The target is a blue (type 1) copper domain protein from Alcanivorax.

Target sequence: MAAGSALRQAGTLEPLTLQYDGQWQPQTITLPEQAARRLTLVNHSNDWHLMALGSETSLRDQALMHRLMPDLRKDFPNTRLLEAGGQATLDWRFDEPGHFAMRCMRPDHQDREAPLLITVKGPAGARR

Starting nanobody, numbered sequentially along the chain: QVQLQESGGGLVQPGGSLRLSCAASGLIFRIQAVGWFRQAPGKEREFVAMIRTSDGRTDYADSVKGRFTISRDNGKNTVYLQMDSLKPEDTAVYYCAAVAKIGSDGGYPIYKVSWGQGTQVTVSS

This is the structural model for those sequences.
């Protein structure tokens, strides 16, 4: 399962800037269930990345899809192309509690790059 | 709704050859690409070879280039992996996988990966 759903026509979203320079800053984030964020992904590294958001299982499947069909760069709503020195935005709602990640889908990056780790919490006794 | 079944694994001496088959059934016209992956005990599953159905483009992991050849039959329902010059490090369970286009949502195509159950290849001196 992907980590949630893409927002196509979002109103004002709480921004969250995530910096990448060979590793993520922050390296981990924690969000409440149903959080909706404008993720701004800033690539300070010297290489391009195809960054995808999802559960480890869904990202493993998506990486296989990219390995088998390398021309599919724009066909995934959870995924953004980050040019070297560039940035992109991803408007996302985290539908369910769980553990998710942001990983590069390039085959040569997947075992060598630390992911952004995302924990989506359920309410701590008081539902929001 | 694509089902995959591997066959052709077995025990072979170093330097020998095997031919693996991946037979597809179900909605096979939706398949966009087929690949072979392998997993040795205690290791992560790794890419071996792929073939794209539209134009027959192939690609290979560096560790198997020049020794393994992926191909399709004329009916396009079976993909083969010819494995020559086998080495003990090729010992693994080999899986085929297919990516199928199963629909679209909001202009984005929806893809699904289907896996076979695997076939054991053992290369033993």
């Amino acid at each position: 399962m992907a980590a949630g759903s893409a927002l196509r026509q979002a109103g004002t979203l709480e921004p969250l800037t995530l910096q990448y320079d060979g590793q993520w800053q922050p390296q981990t984030i924690t969000l409440p269930e149903q959080a909706a964020r404008r993720l701004t992904l800033v690539n300070h590294s010297n290489d391009w990345h195809l960054m995808a958001l999802g559960s480890e299982t869904s990202l493993r499947d998506q990486a296989l899809m990219h390995r088998l069909m390398p021309d599919l760069r724009k066909d995934f709503p959870n995924t953004r192309l980050l040019e070297a020195g560039g940035q992109a935005t991803l408007d996302w709602r985290f539908d369910e509690p769980g553990h998710f990640a942001m990983r590069c889908m390039r085959p040569d990056h997947q075992d060598r790059e630390a992911p952004l780790l995302i924990t989506v919490k359920g309410p701590a006794g008081a539902r929001r | 709704q694509v089902q995959l079944q591997e066959s052709g694994g077995g025990l072979v001496q170093p330097g020998g050859s095997l031919r693996l088959s991946c037979a597809a059934s179900g909605l096979i016209f939706r398949i966009q690409a087929v690949g072979w992956f392998r997993q040795a005990p205690g290791k992560e599953r790794e890419f071996v070879a792929m073939i794209r159905t539209s134009d027959g483009r192939t690609d290979y992991a560096d560790s198997v280039k020049g020794r393994f050849t992926i191909s399709r039959d004329n009916g396009k329902n079976t993909v083969y992996l010819q494995m020559d010059s086998l080495k003990p490090e090729d010992t693994a369970v080999y899986y085929c996988a297919a990516v199928a286009k199963i629909g679209s949502d909001g202009g984005y195509p929806i893809y699904k990966v289907s896996w076979g159950q695997g076939t054991q290849v053992t290369v033993s001196s």

All structures and binding effects here are computed predictions, not experimental measurements.

Scoring of A97K with Y108H predicts binding far below that of the starting design. In the binder's CDR3, Ala97 grazes the target's Leu68, while Tyr108 rests against its Asp75 and Pro77. The variant cannot be placed reliably. A long, charged lysine beside a hydrophobic leucine is a plausible cause, but the two substitutions are not separated.

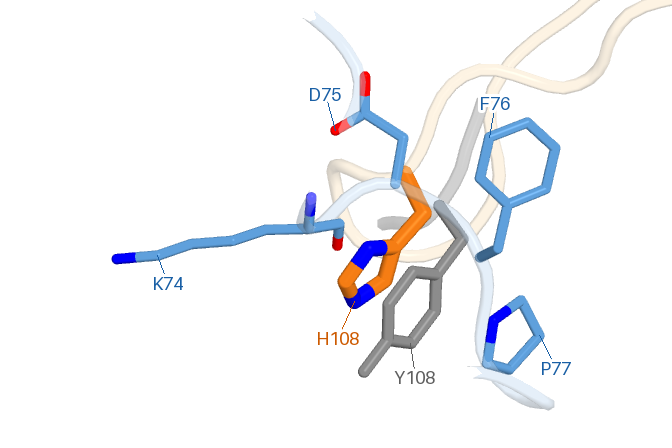
Y108H, laid onto the earlier pose near the target's Asp75 and Pro77, with the old side chain gray, the new one orange and target residues blue. Here and below, any dashes link polar atoms that lie close in one sampled model; the discussion ignores those that don't recur across predictions.

As I read the prediction, D105E with Y111F is a loss for binding. Both lie in CDR3, where Asp105 brushes the target's Arg8 and Tyr111 nestles among its Met65, Leu72 and Phe76. One substitution lengthens an acid and the other removes a hydroxyl. The resulting pose is uncertain, and neither can be blamed individually.

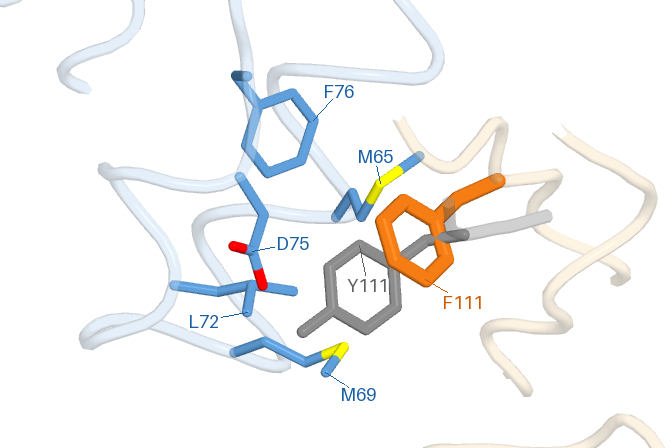
Y111F beside the target's Met65, Leu72 and Phe76.

The model suggests that Y108D leaves affinity about where it was. The aspartate gives up tyrosine's contact with the target's Asp75, keeps Pro77 and forms a salt bridge with Arg8. Elsewhere, the binder's Arg57 pairs with the target's Asp71, and the target's Arg67 gains contact with binder Phe37 but loses its bridge to binder Asp59. These exchanges seem to cancel, and Tyr108 stays.

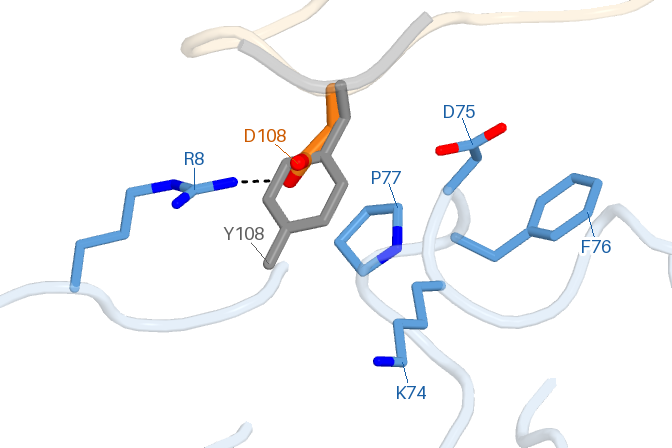
Y108D with the target's Arg8, Asp75 and Pro77.

The next round evaluates D59R, which is predicted to bind about as strongly as the starting design. Reversing this CDR2 charge removes the salt bridge to the target's Arg67, and the arginine leans against the target's Pro70 instead. The bridge therefore looks replaceable, but the substitution is not kept.

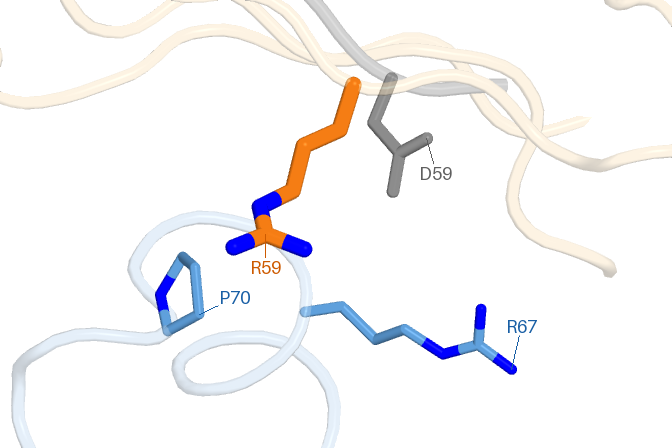
D59R near the target's Arg67 and Pro70.

Compared with the starting design, still the best so far, the binder carrying Y111N shows a large predicted loss of affinity. No dependable pose emerges. Small, polar asparagine probably cannot replace an aromatic ring against the target's hydrophobic Met65, Leu72 and Phe76.

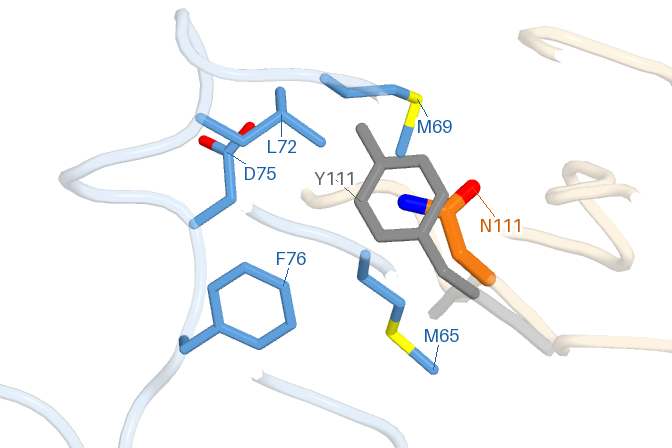
Y111N, laid onto the earlier pose among the target's Met65, Leu72 and Phe76.

Scoring places G35I far below the best design so far in predicted binding. Gly35, in CDR1, just reaches the target's Leu68, and the isoleucine variant has no well-defined pose. Although isoleucine suits leucine chemically, there may be no room here for a side chain of that size.

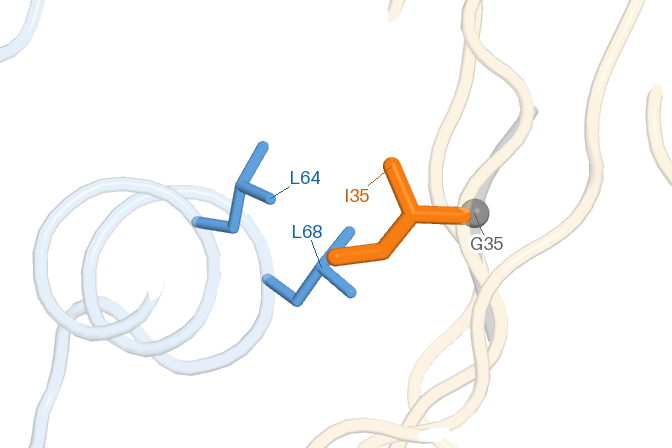
G35I, laid onto the earlier pose near the target's Leu64 and Leu68.

The way I see the modelled result, D105G is a gain for binding, and it is carried forward. Asp105 has only a marginal contact with the target's Arg8, and glycine makes no lasting contact at all. The contacts do not explain the gain, though glycine might let CDR3 settle more comfortably.

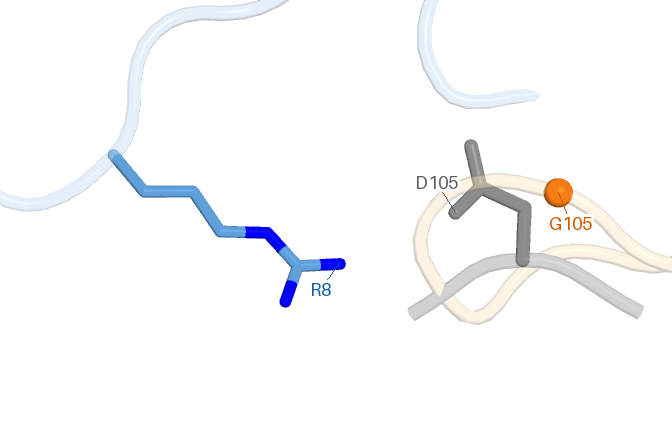
D105G near the target's Arg8.

The model suggests that D55G with Y111F raises affinity above that of the D105G design, and both are kept. Position 55, in CDR2, has no persistent target contact before or after. Tyr111 at this stage touches the target's Met65 and Leu72 and hydrogen-bonds to its Asp75. Phenylalanine trades Asp75 for Met69 and Phe76, making its contacts wholly hydrophobic. That looks suitable, but this round cannot divide the credit between the two substitutions.

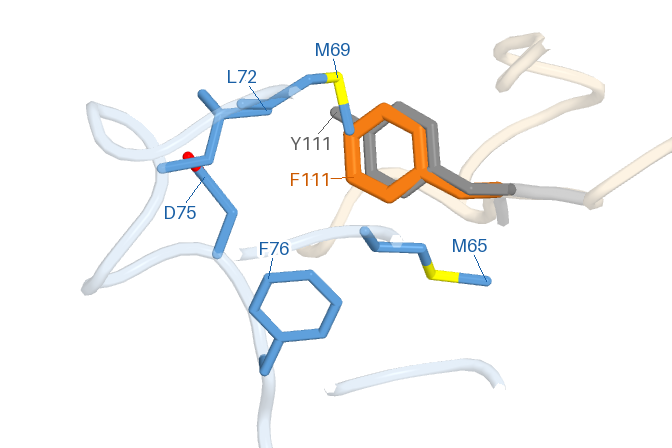
Y111F among the target's Met65, Met69, Leu72, Asp75 and Phe76.

Evaluated on this new background, Y108D is predicted to bind more weakly than the best design so far. Aspartate again bridges to the target's Arg8 and touches Pro77, but the tyrosine it replaces now covers Phe76 as well as Asp75 and Pro77. Having more ring contact to lose may explain why a previously neutral substitution now carries a cost.

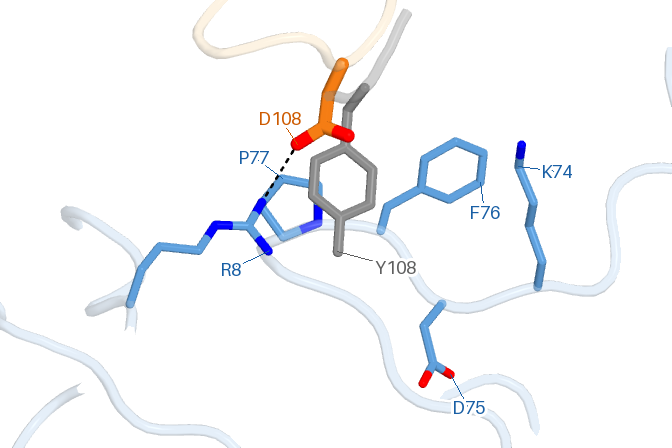
Y108D with the target's Arg8, Asp75, Phe76 and Pro77.

In comparison to the best design so far, the binder carrying G35N and F111Y shows a steep drop in predicted affinity. Its placement is unreliable. Tyrosine at 111 has already been accommodated in earlier designs, so suspicion falls on Asn35, which, like isoleucine, adds bulk near the target's Leu68.

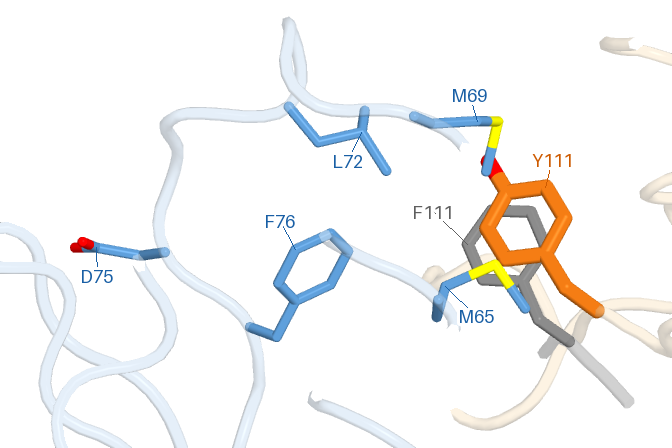
F111Y beside the target's Met65, Met69, Leu72 and Phe76.

Scoring of A33I puts its expected binding far below the best design so far. Ala33, in CDR1, already sits against the target's Leu68 and Met69, and no convincing pose is found with isoleucine. The branched side chain probably overfills a space that a methyl group fits.

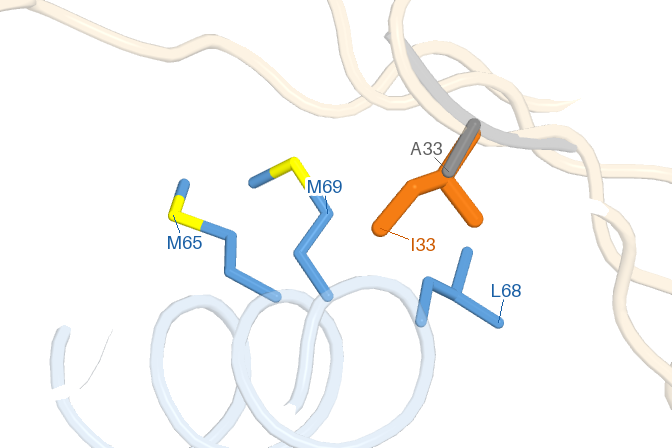
A33I, laid onto the earlier pose against the target's Leu68 and Met69.

By my reading, A97L is a predicted gain for binding, and it joins the design. Alanine only skims the target's Leu64 and Leu68, whereas leucine makes full contact with both, although the binder's Val113 loses its contact with Leu64. Position 97 apparently has spare room that a larger hydrophobic side chain can fill.

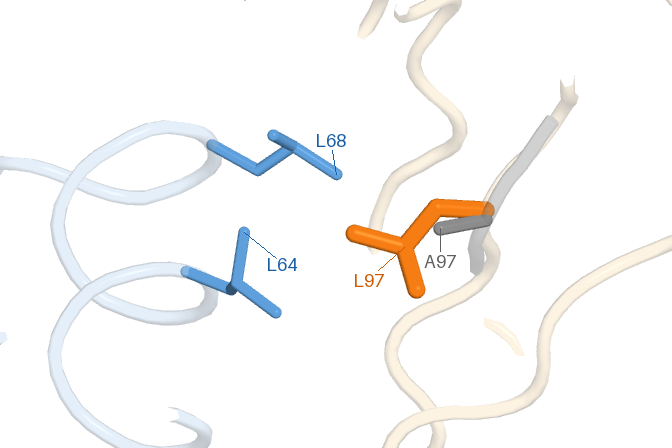
A97L against the target's Leu64 and Leu68.

The model suggests that L97Y with P109N leaves affinity far lower than before. The variant replaces the leucine contacting the target's Leu64 and Leu68, along with the CDR3 proline resting on its Asp75, and cannot be positioned with confidence. Tyrosine may be too large, losing proline may loosen the loop, or both.

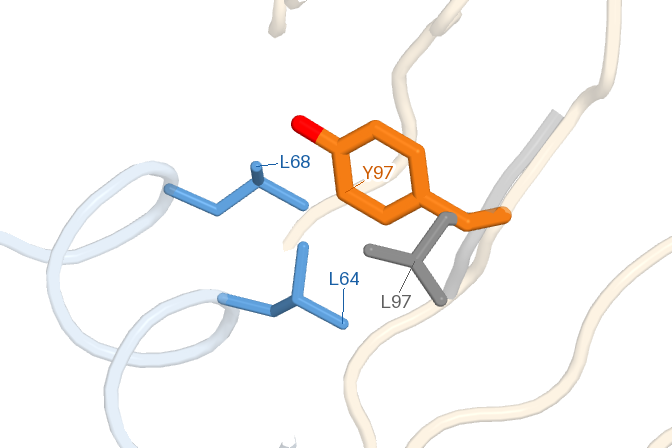
L97Y, laid onto the earlier pose near the target's Leu64 and Leu68.

When V34T is evaluated, the binder is predicted to bind about as strongly as the best design so far. Valine and threonine are similar in shape, and both make only glancing contact with the target's Leu68, so added polarity at this CDR1 position seems to matter little. Val34 stays.

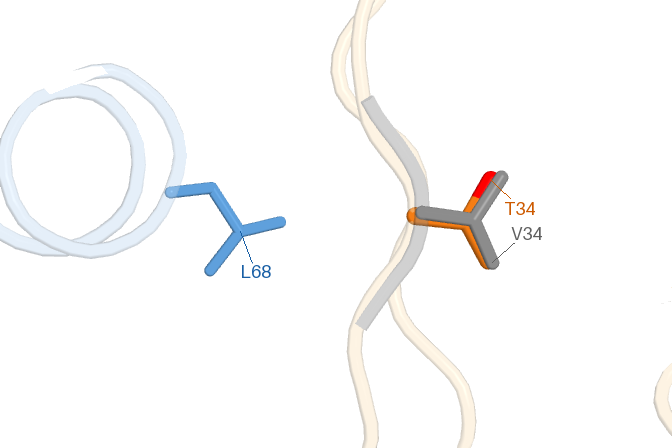
V34T near the target's Leu68.

Relative to the best design so far, the binder carrying F111Y shows essentially no change in predicted affinity. Tyrosine keeps the contacts with the target's Met65, Met69, Leu72 and Phe76 and adds a hydrogen bond to Asp75, perhaps offset by the cost of taking its hydroxyl out of water. Phe111 stays. The tie further implicates G35N in the earlier loss and hints that D55G contributed to the paired gain.

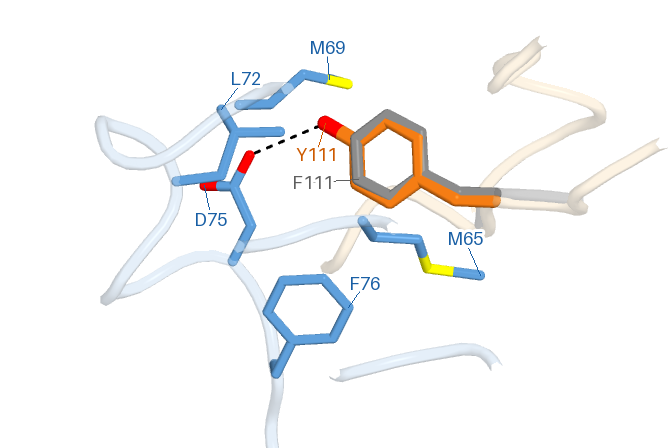
F111Y among the target's Met65, Met69, Leu72, Asp75 and Phe76.

The best design overall carries D55G, A97L, D105G and Y111F, with a confidently modelled interface and far better predicted binding than the start.

Final sequence: QVQLQESGGGLVQPGGSLRLSCAASGLIFRIQAVGWFRQAPGKEREFVAMIRTSGGRTDYADSVKGRFTISRDNGKNTVYLQMDSLKPEDTAVYYCLAVAKIGSGGGYPIFKVSWGQGTQVTVSS

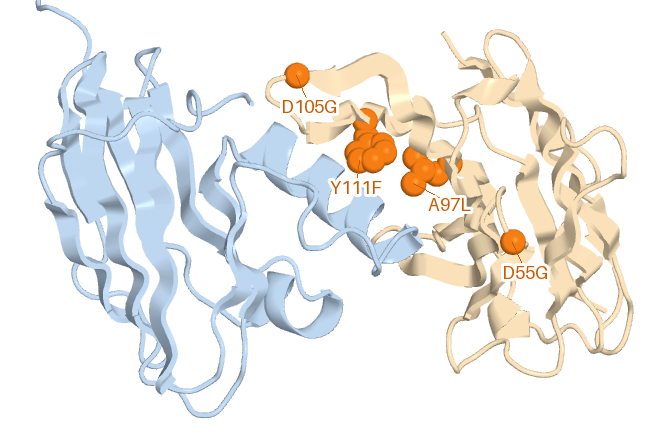
The final complex, with the target pale blue, the binder pale orange and side chains that differ from the start as orange spheres.

The predictions favor a close hydrophobic fit around the target's helical Leu64, Met65 and Leu68, extending to its loop residues Met69, Leu72 and Phe76. On the binder, that means leucine at 97, phenylalanine or tyrosine at 111, and small residues at 33 and 35. Gln32, Phe37, Phe47, Met50, Val99, Val113 and Trp115 complete this surface, though none is varied. Tyr108 and Pro109 cover the region around the target's Asp75, and the binder's Arg52 pairs with the target's Asp71.

The favored design also has glycine at 55 and 105, for reasons the contacts do not reveal, while the salt bridge from binder Asp59 appears optional. The predictions argue against added bulk at 33 or 35, a small polar residue at 111, and trading Tyr108 for a salt bridge. Lysine and tyrosine at 97 are also suspect, although each is tested only alongside another substitution.